Binding an acidic, aromatic helical site on a Clostridia DUF6017 domain-containing protein

This site asks two opposed things of a binder. Its helices present aromatic rings and small nonpolar side chains, which favor being covered by other nonpolar surface. Among them stand several acids, which lose water when covered and need a polar or positive partner in return. A binder has to cover the first group without stranding the second. The target is a DUF6017 domain-containing protein from Clostridia, and the sequence shown may be one domain of it. The binder is a 64-residue minibinder made of two helices. The binding effects described here were computed, not measured, and so were the structures.

Target sequence: MKTDTMDRMDEVHSFIKDNIDYDVLLQCHPTEKMDINELVELMVETIAVKQPVIRINKYDFPYDVVRSRLEKIDFHTMEYVLECLRNNTTKVRNIRSYMLTTLYNAPVTCSNYYKAEVNHDFYGK
Starting binder sequence: NKEKLKILIKLYSIVSEAYKEFYKAYQNSSDSEIKEKLKSILNILEKIYEVLYKLIKEAIKEQQ

Backbone model:
């Protein structure tokens, strides 16, 4: 029934917004509301539609791998993603693909400035 | 109230910009003693940032 699909979409919306502290994010970044909303919708679509294989950049990944990474995105990870979007001076042909790739990589390779970058330098060197 | 939240967001922005500048200084320094002092400053800013984040979160809840 269509209400079951809409219930799932609403559940994923609530889950993502809670994970990233959406209301705080909008207050702290008022000029980036459109970017924040596009990132949220992209995460919700990716998780809720459940395509068995998801293409990220050049490679195909299983749904469970992609979902696991997107579920780890929190407020600080979103701030890092917004910084990546701000600093990208290259014109992007497929903005959705760029956003999805950035979201996918953010929890594993990079986090916000004050949480991971200092600690990574300390332990990595 | 709205004035409290407005002040907190301004302070948050200031701390965030300060962190970026000190982190650039940390990355560009070749002196290990200076890098250690900069790391200490970054850790302090991180603590201030977390306090501001919690205060903003609470202030938003109070408006709801």
């Amino acid at each position: 029934m269509k209400t079951d699909t809409m219930d799932r979409m609403d559940e994923v919306h609530s889950f993502i917004k809670d994970n990233i502290d959406y209301d705080v994010l909008l207050q702290c970044h008022p000029t980036e509301k459109m970017d924040i909303n596009e990132l949220v919708e992209l995460m919700v679509e990716t998780i809720a539609v459940k395509q068995p294989v998801i293409r990220i950049n050049k490679y195909d990944f299983p749904y469970d791998v992609v979902r696991s990474r997107l579920e780890k995105i929190d407020f600080h990870t979103m701030e890092y993603v917004l910084e990546c979007l701000r600093n990208n001076t290259t014109k992007v042909r497929n903005i959705r693909s760029y956003m999805l790739t950035t979201l996918y990589n953010a929890p594993v390779t990079c986090s916000n400035y004050y949480k991971a970058e200092v600690n990574h330098d300390f332990y990595g060197k | 109230n709205k004035e409290k939240l407005k002040i907190l967001i301004k302070l948050y922005s200031i701390v965030s910009e300060a962190y970026k500048e000190f982190y650039k200084a940390y990355q560009n320094s070749s002196d290990s003693e200076i890098k250690e002092k900069l790391k200490s400053i970054l850790n302090i800013l991180e603590k201030i940032y977390e306090v501001l984040y919690k205060l903003i979160k609470e202030a938003i809840k109070e408006q709801q």

On the target, Asp21, Asp23, Glu79, Glu83 and Glu117 supply the acids, while Val24, Cys28, Phe75, Tyr80, Tyr113 and Tyr114 supply most of the nonpolar surface. In the starting model, the binder's first helix places Tyr12 against Cys28 with a hydrogen bond to Glu79, Tyr19 against Tyr113, and Lys20 in a salt bridge with Glu83. On its second helix, Glu46 and Tyr49 lie against Tyr114, Tyr53 reaches Asp21, Val24, Phe75 and His76, Lys57 pairs with Asp21, and Ile60 covers Val24.

The first design carries three changes: leucine 5 to phenylalanine on the first helix, with glutamate 46 to leucine and glutamate 50 to aspartate on the second. It ranks level with the parent sequence, which stays. Phe5 rests more fully on the target's Gln27 than Leu5 does, but Leu46 only grazes Tyr114, and Asp50 loses Glu50's hydrogen bond to His76, probably because its side chain is shorter.

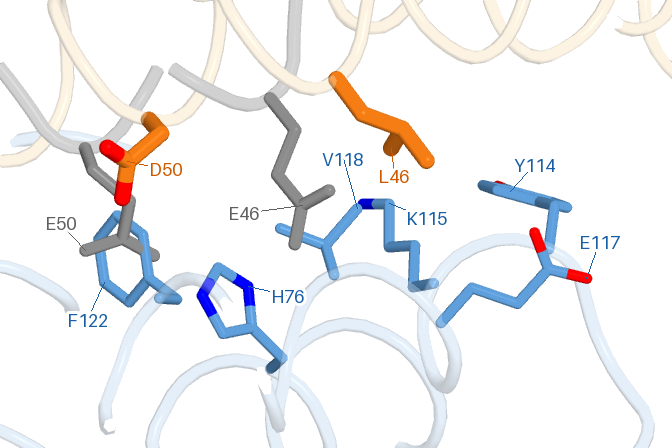
Glutamate 46 to leucine and glutamate 50 to aspartate, old side chains gray and new ones orange, near the target's His76, Tyr114, Lys115, Glu117, Val118 and Phe122 in blue. In every panel, a dashed line is a polar contact in that particular model; the text goes by what most predictions agree on, which may be fewer bonds.

The next design changes lysine 39 to arginine, leucine 42 to lysine and isoleucine 56 to arginine, all on the second helix. It ranks far worse, and the parent sequence stays. The model finds no reliable placement for it, so new contacts cannot be read. In the parent, Leu42 lies against the target's Val118, and Ile56 lightly meets Val24 and Cys28. Putting charge in place of two nonpolar side chains there is a likely cause, though the changes are not separated.

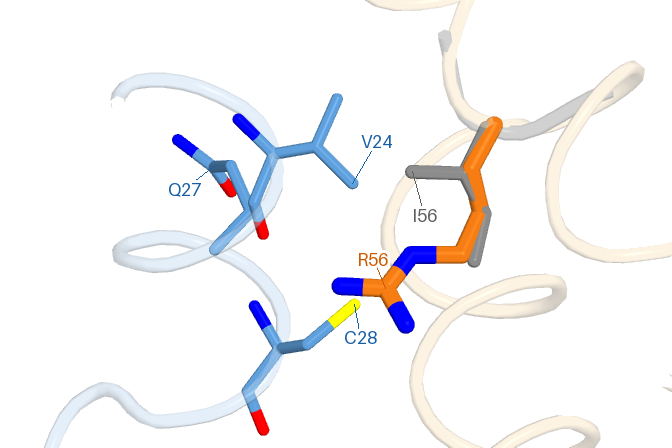
Isoleucine 56 to arginine, laid onto the earlier design's pose, with the target's Val24, Gln27 and Cys28.

Another design combines lysine 39 to leucine, glutamate 46 to glutamine and, at the tail, glutamine 64 to glutamate. The model places it level with the parent sequence, which is kept. Leu39 holds only a light touch on Val118, and Gln46 loses Tyr114. Glu64 sits near Asp23, where like charges should repel. Against that, the binder's Tyr49 gains a hydrogen bond to His76, so small gains and losses may cancel.

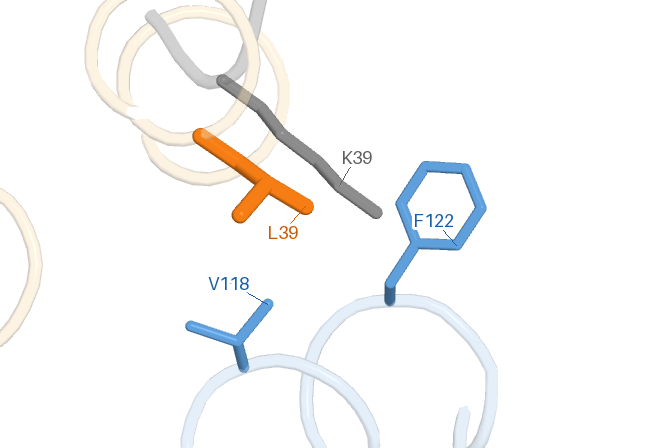
Lysine 39 to leucine, with the target's Val118 and Phe122.

A single change follows on the first helix, tyrosine 23 to histidine. By the model it is neither more nor less likely to bind, and the parent sequence stays. Tyr23 lies against the target's Glu117, whereas His23 lightly meets Tyr113 instead, and Tyr49 gains a hydrogen bond to His76. The contact with Glu117 seems to be worth little.

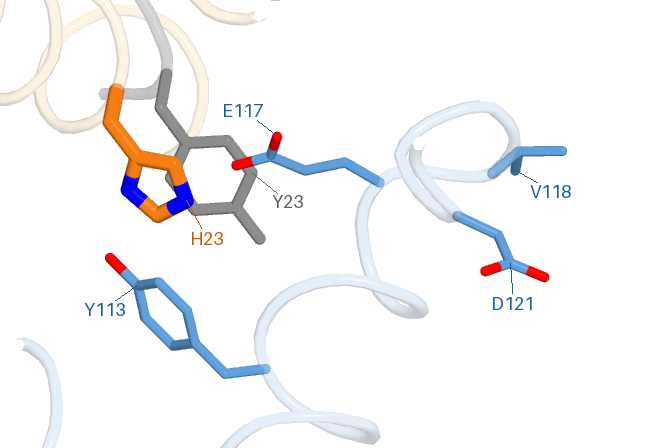
Tyrosine 23 to histidine, with the target's Tyr113, Glu117, Val118 and Asp121.

The next three changes are serine 16 to tyrosine on the first helix, and glutamate 46 to phenylalanine and tyrosine 49 to methionine on the second. Together they rank better, and this design becomes the parent sequence. Ser16 has no steady contact, but Tyr16 lies against the target's His29 and Glu79 and hydrogen-bonds to the backbone of Glu79. Phe46 covers His76 and Tyr114, while Met49 keeps only a slight touch on Glu79. The binder also shifts on the target. The added aromatic surface plausibly helps, but no one change can claim the gain.

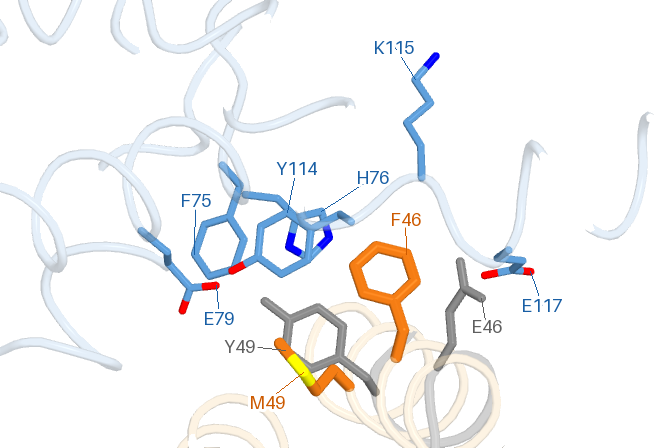
Glutamate 46 to phenylalanine and tyrosine 49 to methionine, with the target's Phe75, His76, Glu79, Tyr114, Lys115 and Glu117.

Next, lysine 20 to tryptophan is made alone on the first helix. It comes out ahead in the prediction and is carried forward. Lys20 pairs with the target's Glu83 but also sits near Arg86, a like charge. Trp20 gives up the salt bridge and lies against Tyr80 and Glu83. The pose shifts again, and Tyr16 gains a hydrogen bond to Glu83. A broad aromatic side chain probably suits Tyr80 better than a charged one does.

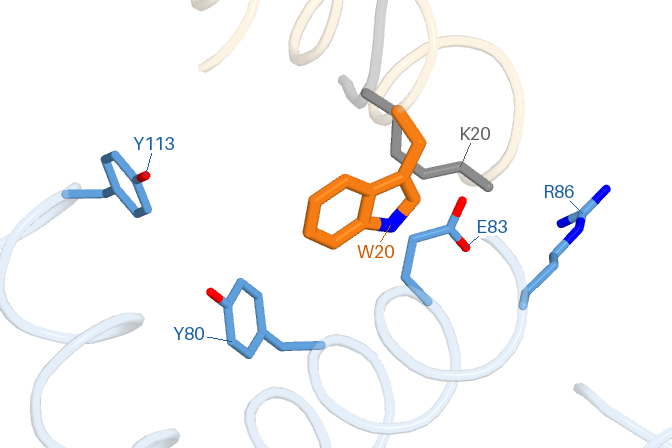
Lysine 20 to tryptophan, with the target's Tyr80, Glu83, Arg86 and Tyr113.

On the second helix, lysine 39 to leucine, phenylalanine 46 to tyrosine and glutamate 50 to leucine are tried together. This design ranks worse, so the parent sequence is unchanged. Tyr46 keeps the contacts of Phe46 with His76 and Tyr114. Leu39 loses Lys39's contact with the target's Glu117, and Leu50 still covers His76 but cannot hydrogen-bond to it as Glu50 does. Those lost polar partners may be the reason.

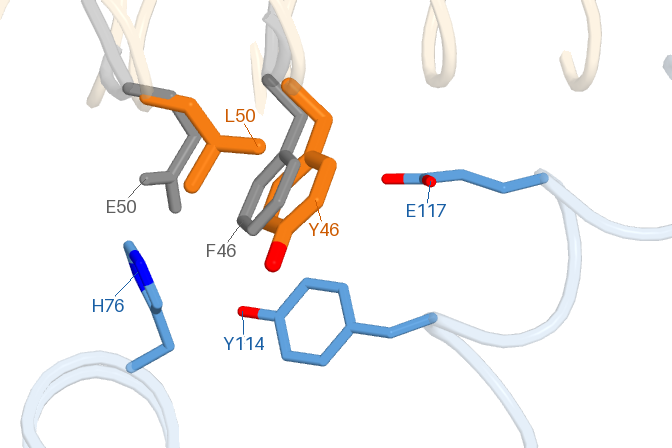
Phenylalanine 46 to tyrosine and glutamate 50 to leucine, with the target's His76, Tyr114 and Glu117.

Glutamate 17 to alanine, on the first helix, is another lone change. It ranks about equal to the parent sequence, which stays. Glu17 forms a salt bridge with the target's Arg86, and Ala17 puts nothing in its place. The attraction may be largely offset by the water both charges give up to meet.

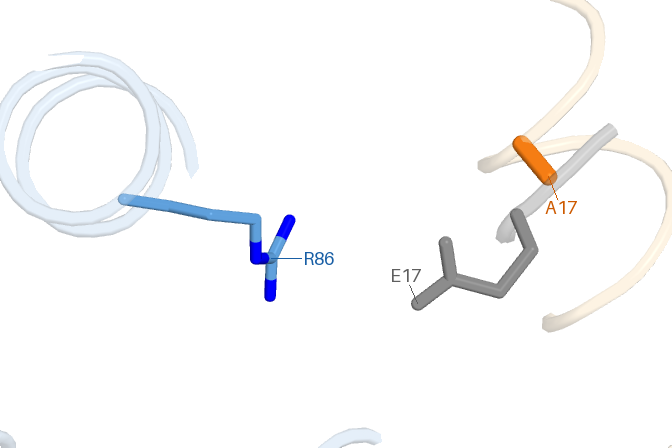
Glutamate 17 to alanine, with the target's Arg86.

The next design pairs tyrosine 23 to glutamine on the first helix with glutamate 50 to valine on the second. It is predicted to bind better and becomes the parent sequence. Gln23 lies against the target's Tyr113, as Tyr23 does. Val50 only grazes His76, losing Glu50's hydrogen bond. These contacts do not explain the gain, nor show which change matters.

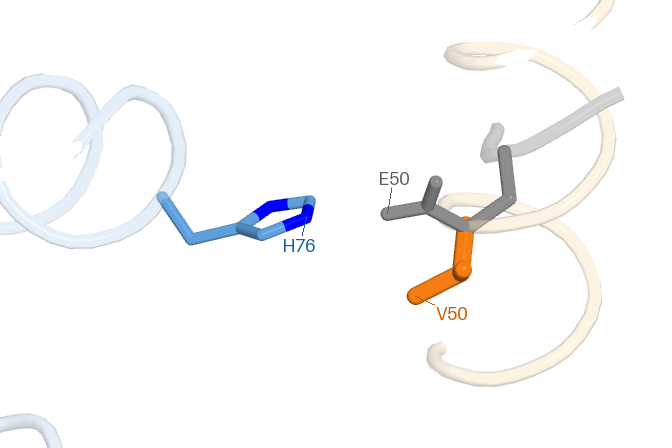
Glutamate 50 to valine, with the target's His76.

Then come glutamine 27 to glutamate, at the end of the first helix, and isoleucine 60 to leucine, near the end of the second. The ranking hardly moves, and neither is kept. Leu60 covers the target's Val24 and Gln27 just as Ile60 does, which fits a swap between nonpolar side chains of equal size. The binder's Glu27 loses a faint touch on Tyr113, while its Lys47 gains a salt bridge with Asp121.

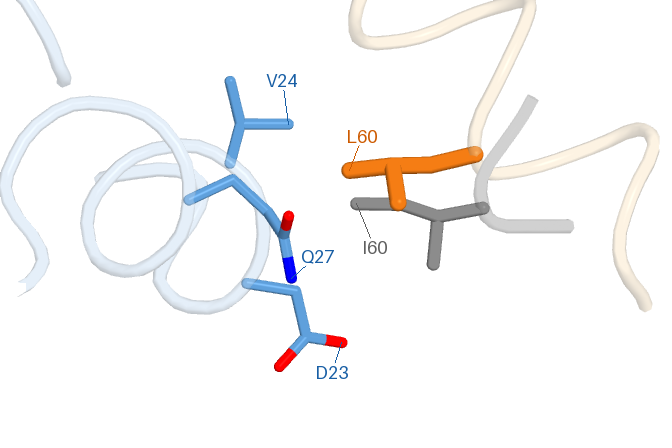
Isoleucine 60 to leucine, with the target's Asp23, Val24 and Gln27.

Tyrosine 12 to asparagine, phenylalanine 46 to tyrosine and valine 50 to glutamine make up the next design. It is predicted to bind far worse, and the parent sequence stays. Again the model gives no trustworthy placement. In the parent, Tyr12 lies against the target's Cys28, Phe75 and Glu79 and hydrogen-bonds to Glu79. Asparagine is probably too small and too polar to replace that ring, but the other changes may contribute.

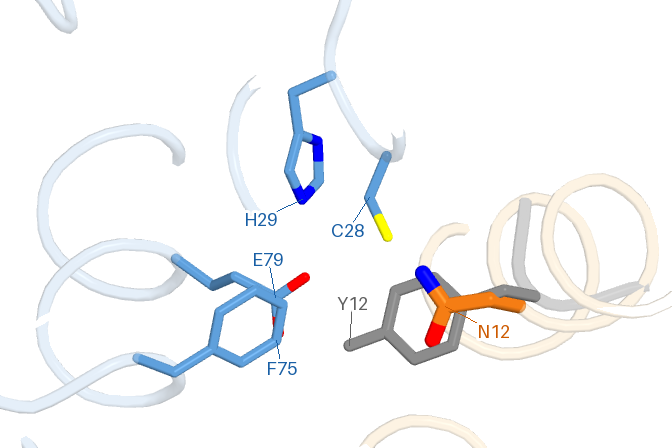
Tyrosine 12 to asparagine, with the target's Cys28, His29, Phe75 and Glu79.

Isoleucine 60 to leucine returns, now with tyrosine 19 to phenylalanine and leucine 55 to glutamine. This design ranks higher and becomes the parent sequence. Phe19 keeps Tyr19's place against the target's Tyr114, Leu60 keeps Val24 and Gln27, and residue 55 has no steady contact either way. Glu17 even loses its salt bridge with Arg86. The contacts leave the gain unexplained.

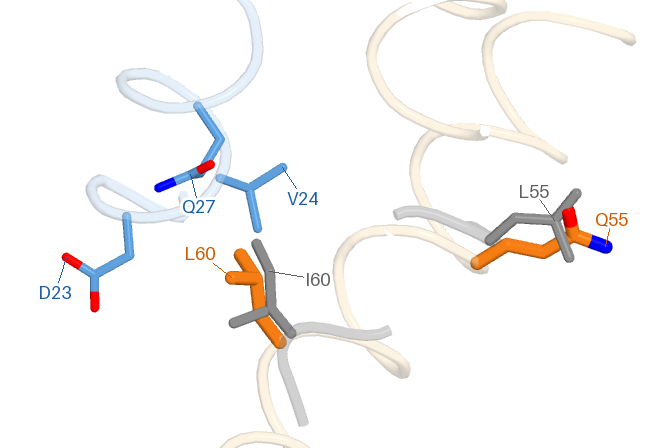
Isoleucine 60 to leucine and leucine 55 to glutamine, with the target's Asp23, Val24 and Gln27.

Tyrosine 16 goes back to serine in the next design, alongside alanine 59 to valine. It falls behind in the prediction, and the parent sequence stays. Residue 59 has no steady contact before or after. Tyr16 lies against the target's His29 and Glu79 and hydrogen-bonds to Glu83, whereas Ser16 only grazes Glu79, probably because it is too small to reach the rest.

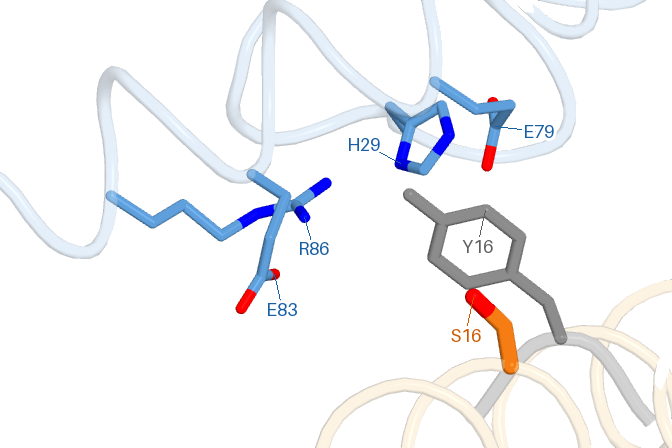
Tyrosine 16 to serine, with the target's His29, Glu79, Glu83 and Arg86.

Lysine 24 to tyrosine and lysine 47 to glycine are tested together, one on each helix. The design ranks on a par with the parent sequence, which stays. Lys24 has no steady contact, while Tyr24 lies against the target's Glu83 and hydrogen-bonds to Glu83 and Asn87. Gly47 drops a slight touch on Glu117. Glycine tends to loosen a helix, which may offset the new contacts.

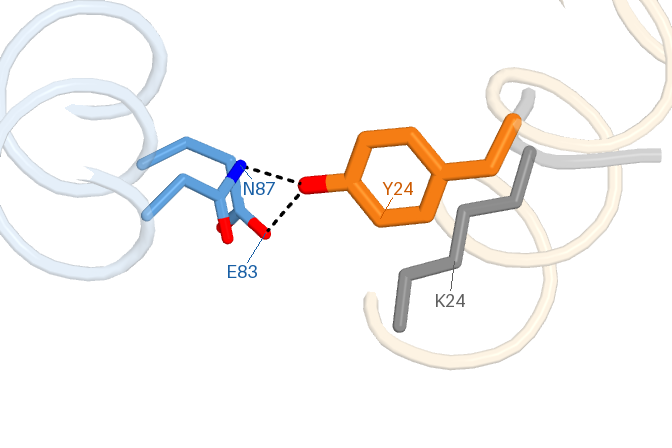
Lysine 24 to tyrosine, with the target's Glu83 and Asn87.

Tyrosine 12 to histidine, lysine 47 to glycine and lysine 57 to leucine come next. By the model this design is as likely to bind as the parent sequence, which is retained. His12 keeps Cys28 and the hydrogen bond to Glu79 but loses Phe75. Leu57 stays against Asp21 and Val24 without Lys57's salt bridge to Asp21. Histidine, still aromatic and polar, may be a tolerable stand-in for tyrosine.

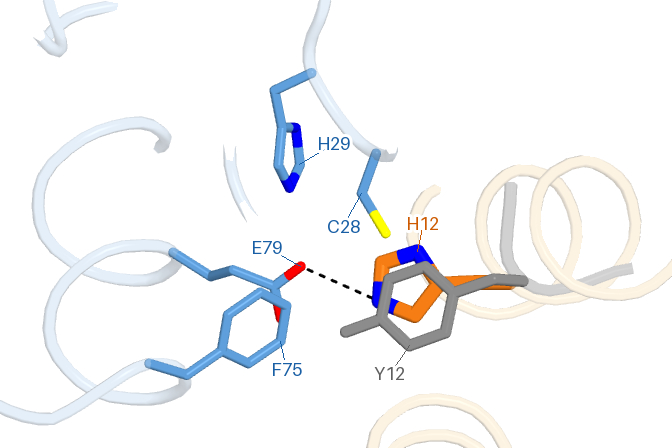
Tyrosine 12 to histidine, with the target's Cys28, His29, Phe75 and Glu79.

Three changes on the second helix follow: lysine 39 to serine, tyrosine 53 to lysine and leucine 60 to phenylalanine. The design ranks far lower, and the parent sequence stays. Lys53 gains a salt bridge with the target's Asp21 and keeps Phe75, but loses Val24 and His76. Phe60 also leaves Val24, and the pose shifts. One new charge pair probably does not repay the lost nonpolar cover.

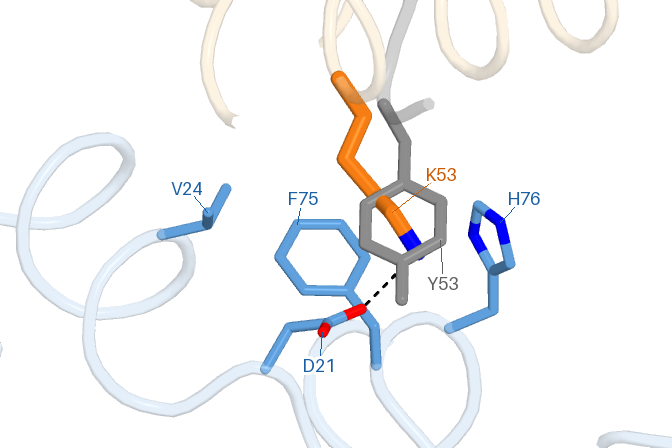
Tyrosine 53 to lysine, with the target's Asp21, Val24, Phe75 and His76.

Leucine 5 to tyrosine, phenylalanine 19 back to tyrosine, and isoleucine 56 to lysine form another design. It comes out far behind in the prediction, leaving the parent sequence in place. No dependable placement emerges. In the parent, Phe19 lies against the target's Tyr114, and Ile56 lightly meets Val24 and Cys28. A charge at position 56 is a plausible culprit, but the changes are not isolated.

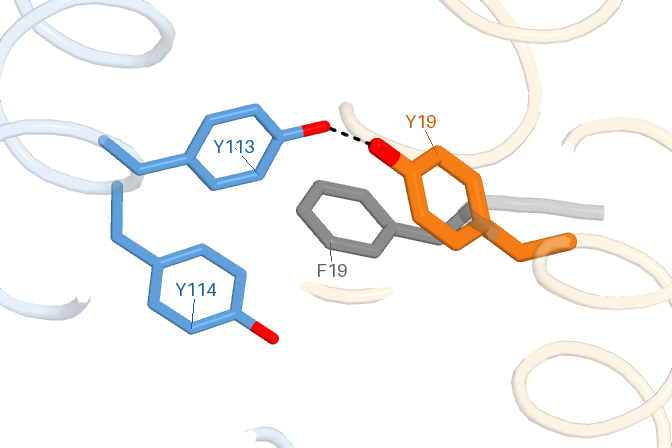
Phenylalanine 19 to tyrosine, with the target's Tyr113 and Tyr114.

The next design replaces two aromatic side chains, with tyrosine 16 to leucine and phenylalanine 46 to glycine. It is less likely to bind, by the model, and the parent sequence stays. Leu16 keeps Glu79 but loses His29 and the hydrogen bond to Glu83. Gly46 gives up His76 and Tyr114, and Trp20 also leaves Tyr114. Lost aromatic surface is the likely reason.

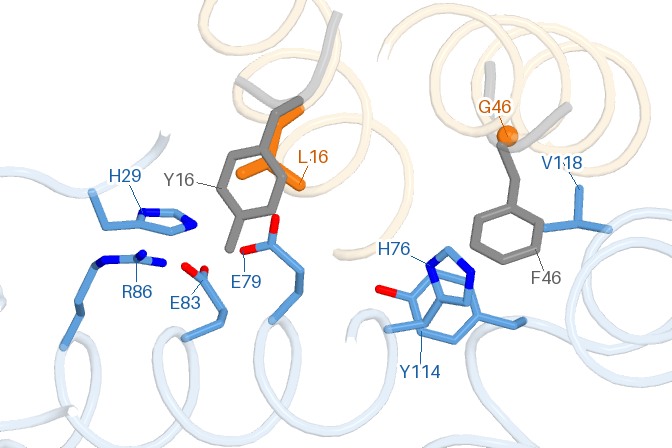
Tyrosine 16 to leucine and phenylalanine 46 to glycine, with the target's His29, His76, Glu79, Glu83, Arg86, Tyr114 and Val118.

Leucine 5 to tyrosine, phenylalanine 46 to glycine and leucine 60 to valine are combined next. This design ranks far worse, and the parent sequence stays. Tyr5 gains a hydrogen bond to the target's Gln27, and Glu17 regains its salt bridge with Arg86. However, Gly46 loses His76 and Tyr114, Val60 only grazes Val24, and Trp20 and Tyr53 each lose a contact. The polar gains probably do not make up for the lost nonpolar cover.

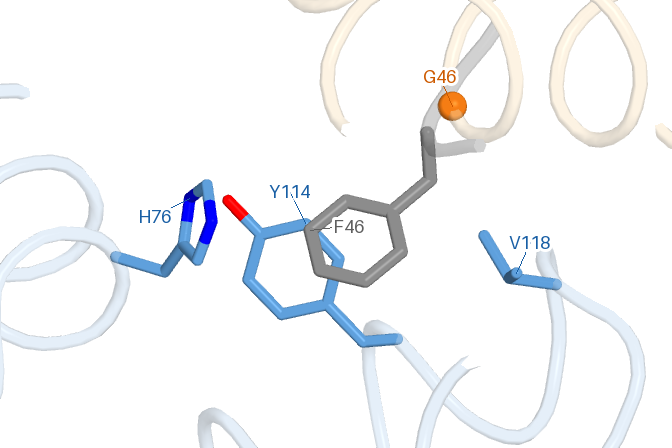
Phenylalanine 46 to glycine, with the target's His76, Tyr114 and Val118.

The best design overall is therefore the one that brought in Phe19, Gln55 and Leu60, on top of Tyr16, Trp20, Gln23, Phe46, Met49 and Val50 from earlier steps. It is predicted to bind far better than the starting design.

Final binder sequence: NKEKLKILIKLYSIVYEAFWEFQKAYQNSSDSEIKEKLKSILNILFKIMVVLYKQIKEALKEQQ

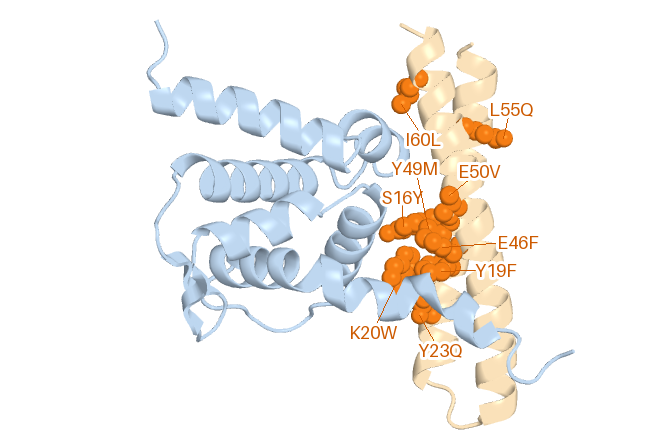
The whole final complex, target pale blue and binder pale orange, with the side chains that differ from the start as orange spheres.

What the predictions favor here is aromatic cover with a few polar groups at its edge. Position 20 gives the clearest lesson, since tryptophan beats lysine there on its own, beside the target's Tyr80 and Glu83. Position 16 favors tyrosine, which meets His29 and the acids Glu79 and Glu83; serine and leucine both rank lower, though always in company. Position 46 favors phenylalanine against His76 and Tyr114, and designs that replace it with tyrosine or glycine all fall behind, again with other changes present. Position 12 calls for an aromatic side chain that can hydrogen-bond to Glu79: histidine seems tolerated, asparagine doubtful. Tyrosine is the safer choice at position 53, where it spans Asp21, Val24, Phe75 and His76. At position 60, leucine or isoleucine covers Val24, while phenylalanine and valine appear only in designs that do far worse. Positive charge at position 56 is best avoided, since both designs that carry it fall far behind in the prediction. Salt bridges look less valuable than they seem: losing the one from Glu17 to Arg86 leaves the ranking about level, and the one from Lys57 to Asp21 may also be dispensable.